Side-chain replacements in a nanobody designed against a PepSY domain-containing protein from Fibrella

Target sequence: MPQLTEQEVIKMAAQALQTHKMGFDPLEGFQARYVENKSLRDGQIDSVWIVSYVTPPSSFDQHDHFMYISDSRGEILYIITQSGYVG

Starting nanobody, numbered sequentially along the chain: QVQLQESGGGLVQAGGSLRLSCAASGNTSHIYGMGWYRQAPGKERELVASIVKNGFIYYADSVKGRFTISRDNAKNTVYLQMNSLKPEDTAVYYCAAVTVPFDPDTLSRLDRKYYWGQGTQVTVSS

All structures and binding outcomes described here were computed, not measured.

1. The first design, G35V+N54H, altered Gly35 in CDR1, which grazed target Leu27, and Asn54 in CDR2, which hydrogen-bonded to target Gln7 and the Phe30 backbone. Predicted affinity fell relative to the starting nanobody, and no reliable binding pose emerged. Either larger side chain may have crowded the interface.

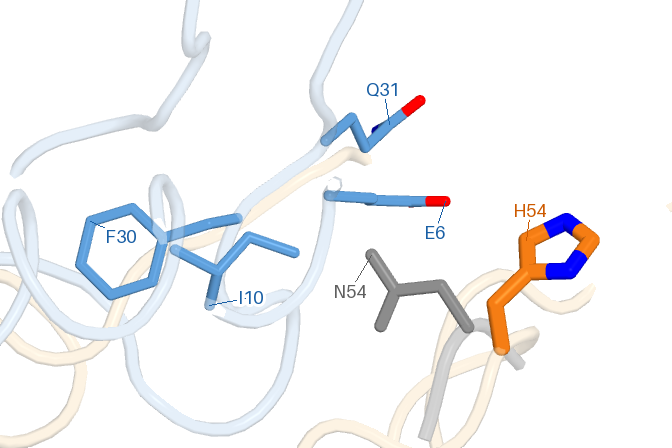
N54H overlaid on the earlier pose near target Glu6, Ile10, Phe30 and Gln31, with the old side chain gray, the new one orange and target residues blue. Here and below, any dashes link polar atoms that lie close in one sampled model; some don't hold up in repeat predictions, and the text doesn't count them.

2. L107E replaced a CDR3 leucine that lay against target Ile50 and Phe66. It was predicted to be tolerated but brought no gain, so it was not kept. Glu107 hydrogen-bonded to target Tyr68 and Gln82, while binder Arg109 lost its salt bridge with Asp64. These gains and losses may have canceled.

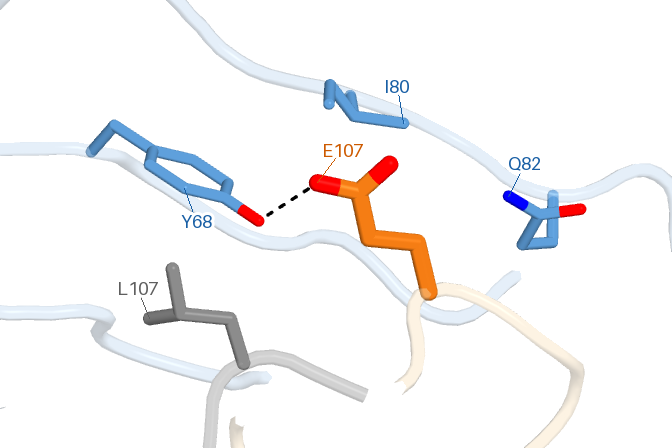
L107E near target Tyr68, Ile80 and Gln82, with the old binder overlaid on the new pose.

3. P101K changed a CDR3 proline that had no persistent contact with the target. Predicted affinity rose, making this the best design so far. Lys101 made no lasting contact either, but binder Leu107 shifted from target Phe66 toward Gln31 and Ala32. Removing the rigid proline may have let the loop settle differently, although the contacts do not directly explain the gain.

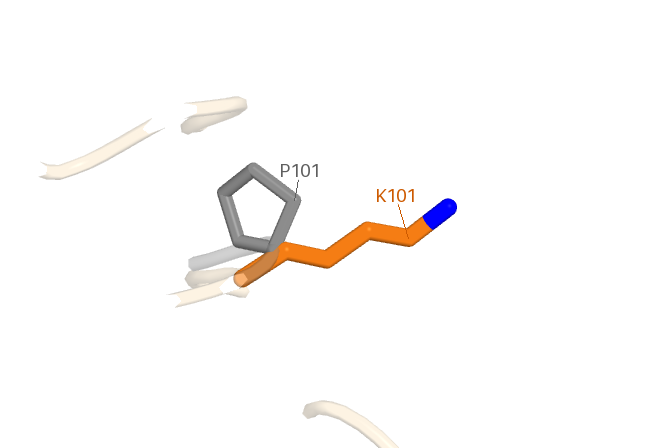
P101K, with no target residue close enough to be drawn.

4. R112L removed a CDR3 arginine that formed a salt bridge with target Glu28 and a hydrogen bond with Gln62. The replacement was predicted to be severely damaging, and the nanobody could not be placed reliably. Leucine can make neither interaction, so the positive charge beside Glu28 was probably important.

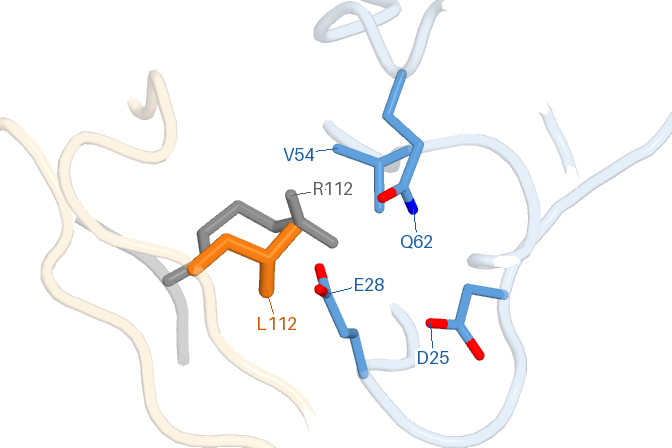
R112L with target Asp25, Glu28, Val54 and Gln62.

5. G33E+Y114L changed Gly33 in CDR1, which lightly touched target Leu27, and Tyr114 in CDR3, which hydrogen-bonded to target Asp25 and Glu28 and rested on Leu27 and Pro57. Predicted affinity fell sharply, with no dependable pose. Added negative charge near an acidic loop and loss of the tyrosine's hydroxyl and ring were both plausible causes.

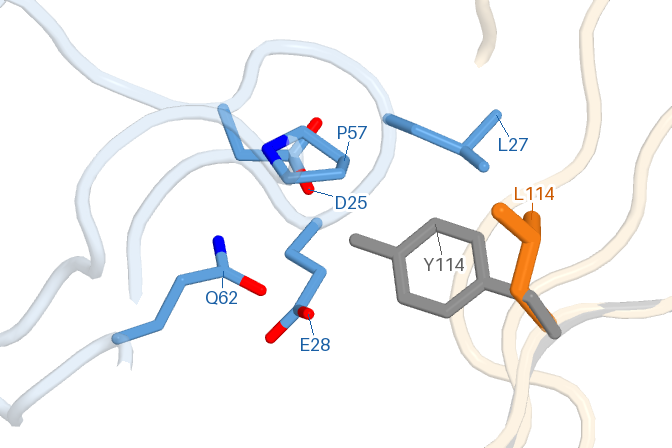
Y114L overlaid on the earlier pose, with target Asp25, Leu27, Glu28, Pro57 and Gln62.

6. G33M+Y58M replaced the same glycine beside target Leu27, along with Tyr58 in CDR2, which packed against target Pro26. The pair was predicted to be highly damaging and left the pose uncertain. Position 33 may have had little room for a side chain, or methionine may have covered the proline less well than an aromatic ring. Neither replacement was tested alone.

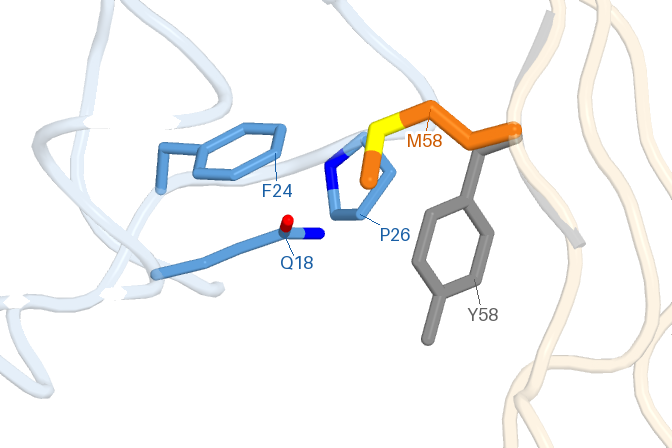
Y58M overlaid on the earlier pose, with target Gln18, Phe24 and Pro26.

7. Y32F+R109K made two conservative replacements. Tyr32 in CDR1 touched target Glu28 and hydrogen-bonded to Phe30 and Gln31. Arg109 in CDR3 formed salt bridges with target Glu28 and Asp64, hydrogen-bonded to Ser52 and lay against Tyr53 and Val54. Predicted affinity fell. Phe32 still packed against Glu28 and Gln31, whereas Lys109 only brushed Asp64. Lysine kept the charge but probably could not match the many hydrogen bonds of arginine's branched tip, though the tyrosine's hydrogen bonds were lost too.

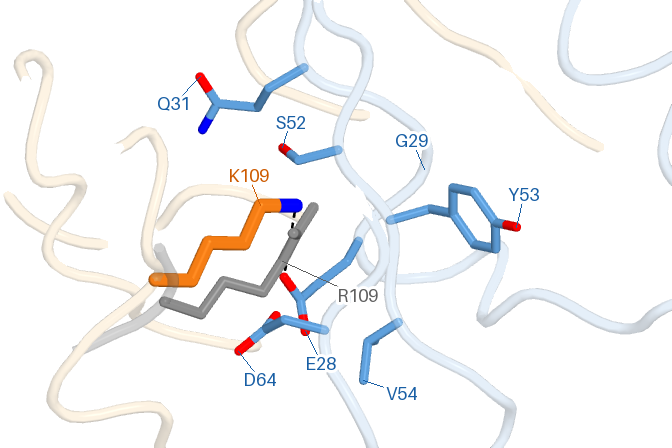
R109K with target Glu28, Ser52, Tyr53, Val54 and Asp64.

8. G35S+Y58P altered the glycine at the edge of target Leu27 and the tyrosine against target Pro26. A large fall in predicted affinity followed. Ser35 remained a marginal contact, Pro58 scarcely reached Pro26, and binder Ser50 lost its packing against Leu27. Losing the aromatic ring may have mattered, as in design 6, and proline may have distorted the binder's strand, but the serine could also have contributed.

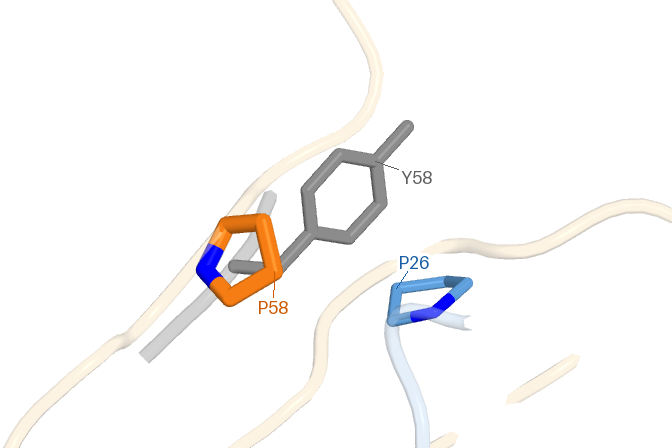
Y58P beside target Pro26.

9. T106S trimmed a CDR3 threonine that only skimmed target Arg33 and Phe66. Predicted affinity was essentially unchanged, and the P101K design remained the best so far. Serine made the same faint contacts, suggesting that the methyl group contributed little.

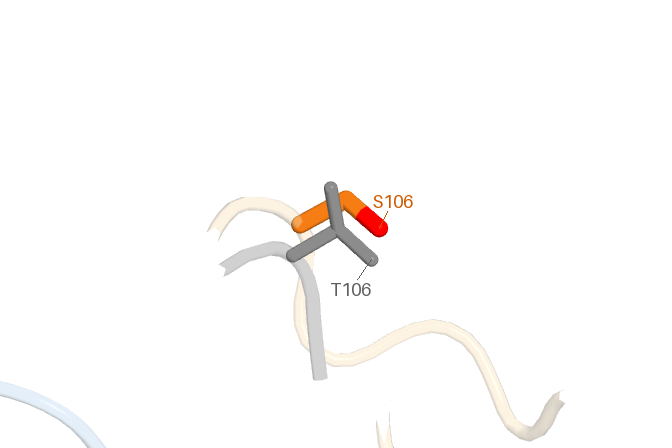
T106S, with no target residue within drawing range.

10. L107P+S108R changed adjacent CDR3 residues. Leu107 lay along target Gln31, Ala32 and Arg33, with a backbone hydrogen bond to Ser52, while Ser108 grazed target Asp64 and Phe66. The pair was predicted to be advantageous and was carried forward with P101K. Pro107 kept the backbone bond and packed against Gln31, Arg33, Ile50, Ser52 and Phe66, and Arg108 leaned on Phe66. Backbone bonding to Arg33 passed from binder Asp105 to Asp103 and Thr106. The loop may have sat more snugly on the target's strands.

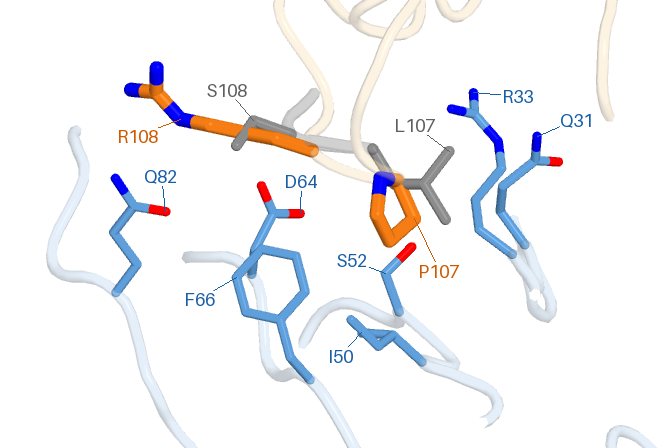
L107P+S108R with target Gln31, Arg33, Ile50, Ser52, Asp64 and Phe66.

11. P107G+R108S removed the proline's packing on those strands and the arginine's contact with target Phe66. This was predicted to be tolerated, leaving design 10 as the best so far. Gly107 retained only the backbone bond to target Ser52, and Ser108 made slight contacts. The previous gain therefore seemed to require neither side chain, and may instead have reflected backbone placement once leucine was gone.

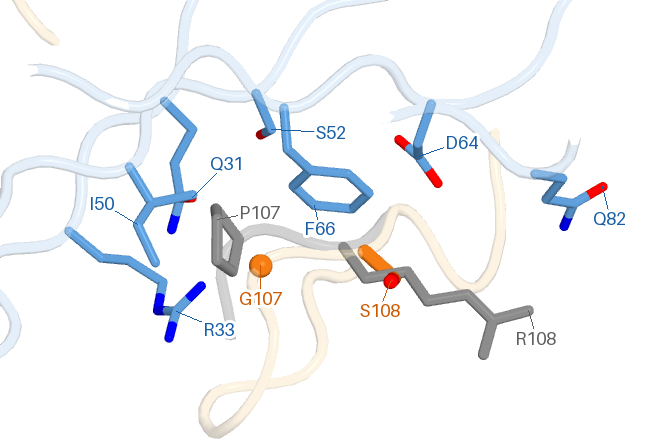
P107G+R108S with target Gln31, Arg33, Ile50, Ser52, Asp64 and Phe66.

12. F56Y+R109N altered Phe56 in CDR2, which nestled among target Ile10, Ala14, Phe24, Gly29 and Phe30, and Arg109, which bridged target Glu28 and Asp64. The combination was predicted to be damaging. Tyr56 lost contact with the helix residues Ile10 and Ala14, and Asn109 made only a hydrogen bond to Glu28. Both a hydroxyl in a hydrophobic patch and a short, neutral residue between two acids could have weakened the interface.

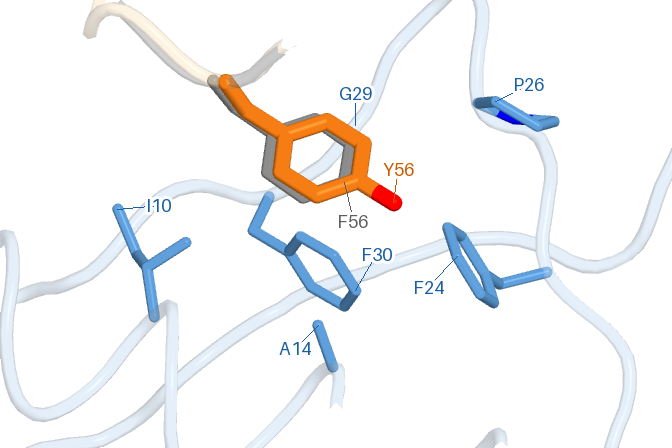
F56Y with target Ile10, Ala14, Phe24, Pro26, Gly29 and Phe30.

13. F102E replaced a CDR3 phenylalanine that rested on target Gln31. Predicted affinity fell steeply. Glu102 hardly reached Gln31, and binder Asn54, Phe56 and Pro107 lost contacts with target Gln7, Ile10 and Ser52, respectively. The ring may have braced the wider interface, and negative charge may have been unfavorable near the target's acids.

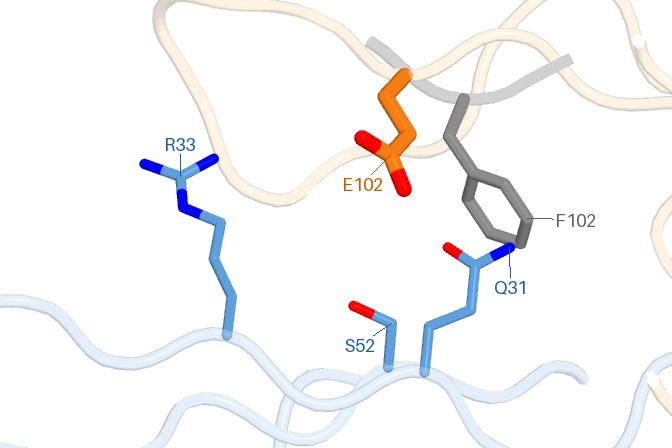
F102E with target Gln31, Arg33 and Ser52.

14. P107V exchanged the proline lying on target Gln31, Arg33, Ile50, Ser52 and Phe66 for valine. Predicted affinity held about level, and proline was retained. Val107 kept most of that packing and the backbone bond to Ser52. Since glycine had also served, this position appeared to depend more on its backbone than on its side chain.

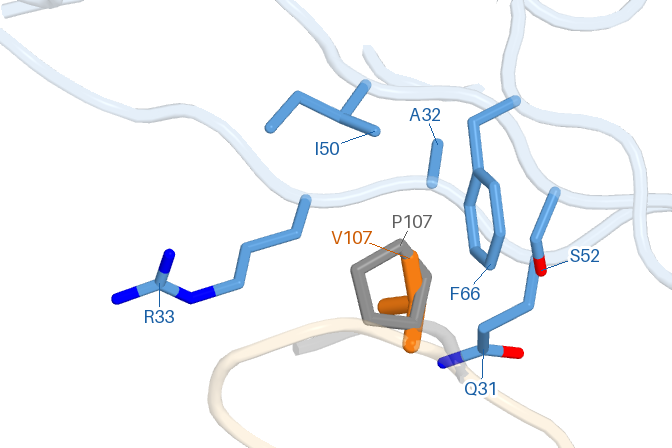
P107V with target Gln31, Arg33, Ile50, Ser52 and Phe66.

15. Y32F+V52T changed Tyr32, which touched target Glu28 and hydrogen-bonded to Phe30 and Gln31, and Val52 in CDR2, which skirted the target loop from Pro26 to Gly29. The pair was predicted to be advantageous and became the best design so far. Phe32 packed against Glu28 and Phe30, while Thr52 stayed peripheral. Binder Asn54 gained a hydrogen bond to target Glu6, Phe56 reached Pro26, and Arg109 bonded to the Glu28 backbone. A small adjustment in fit may have helped, but neither replacement could be credited alone. The presence of Y32F here made R109K the likelier cause of the fall in design 7.

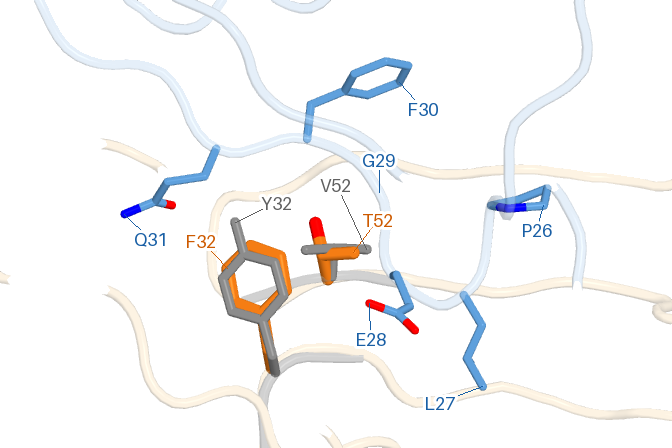
Y32F+V52T with target residues Pro26 through Gln31.

16. V100R introduced a long, charged side chain at a CDR3 valine that made slight contact with target Glu28. It was predicted to be damaging and was not kept. Arg100 formed a salt bridge with Glu28 and hydrogen bonds with Gln31 and Ser52, but binder Asp103 lost its bond to Arg33, and Pro107 left Gln31 and Arg33. The new contacts apparently came at the cost of displacing the loop.

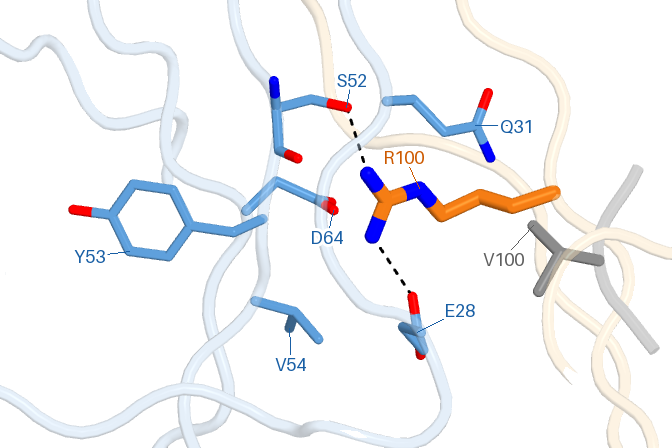
V100R with target Glu28, Gln31, Ser52, Tyr53, Val54 and Asp64.

17. V100R+P104G combined that replacement beside target Glu28 with removal of a CDR3 proline that grazed target Arg33. Predicted affinity fell relative to design 15. Arg100 formed salt bridges with Glu28 and Asp64, and the Gly104 backbone bonded to Arg33, yet the same Asp103 and Pro107 contacts disappeared. Added flexibility did not seem to make room for another arginine at acids already engaged by binder Arg109 and Arg112.

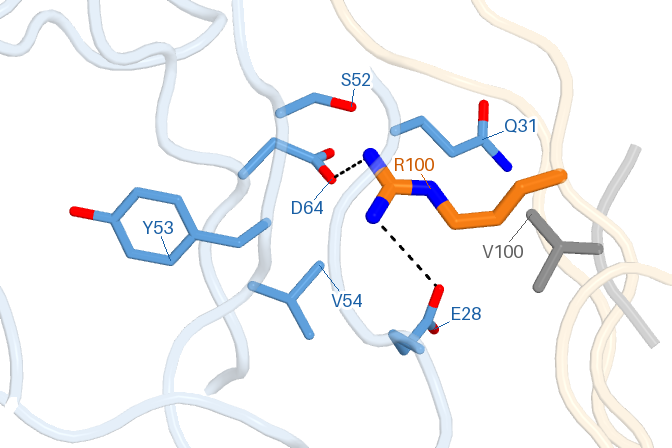
V100R in the V100R+P104G design, with target Glu28, Gln31, Ser52 and Asp64.

Design 15 was the best overall. It carried Y32F+V52T+P101K+L107P+S108R, had a confidently modelled interface and far exceeded the starting nanobody in predicted affinity.

Final sequence: QVQLQESGGGLVQAGGSLRLSCAASGNTSHIFGMGWYRQAPGKERELVASITKNGFIYYADSVKGRFTISRDNAKNTVYLQMNSLKPEDTAVYYCAAVTVKFDPDTPRRLDRKYYWGQGTQVTVSS

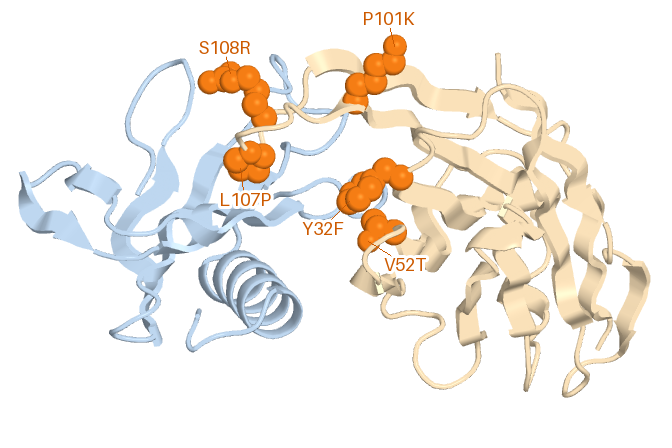
The final complex, with the target pale blue, the binder pale orange and side chains that differ from the start shown as orange spheres.

Overall, the predictions favored a binder that met the acidic target residues Glu28 and Asp64 with arginines at positions 109 and 112, supported by Tyr114 at target Asp25 and Leu27. They also favored aromatic rings at binder position 102 against target Gln31, at 58 against Pro26, and at 56 in the hydrophobic patch formed by Ile10, Ala14, Phe24 and Phe30. Binder Asn54 supplied hydrogen bonds to the target helix and Phe30, while the CDR3 backbone bonded to Arg33 and Ser52, with several side chains acceptable at 106 to 108. The best combination also had lysine at 101, phenylalanine at 32 and threonine at 52.

The clearest replacements to avoid, by prediction, were leucine at 112, glutamate at 102 and arginine at 100, which lowered predicted affinity despite its new salt bridge. Enlarging binder Gly33 or Gly35 beside target Leu27, or replacing Asn54, Phe56, Tyr58, Arg109 or Tyr114, was also disfavored, although that evidence came only from paired replacements.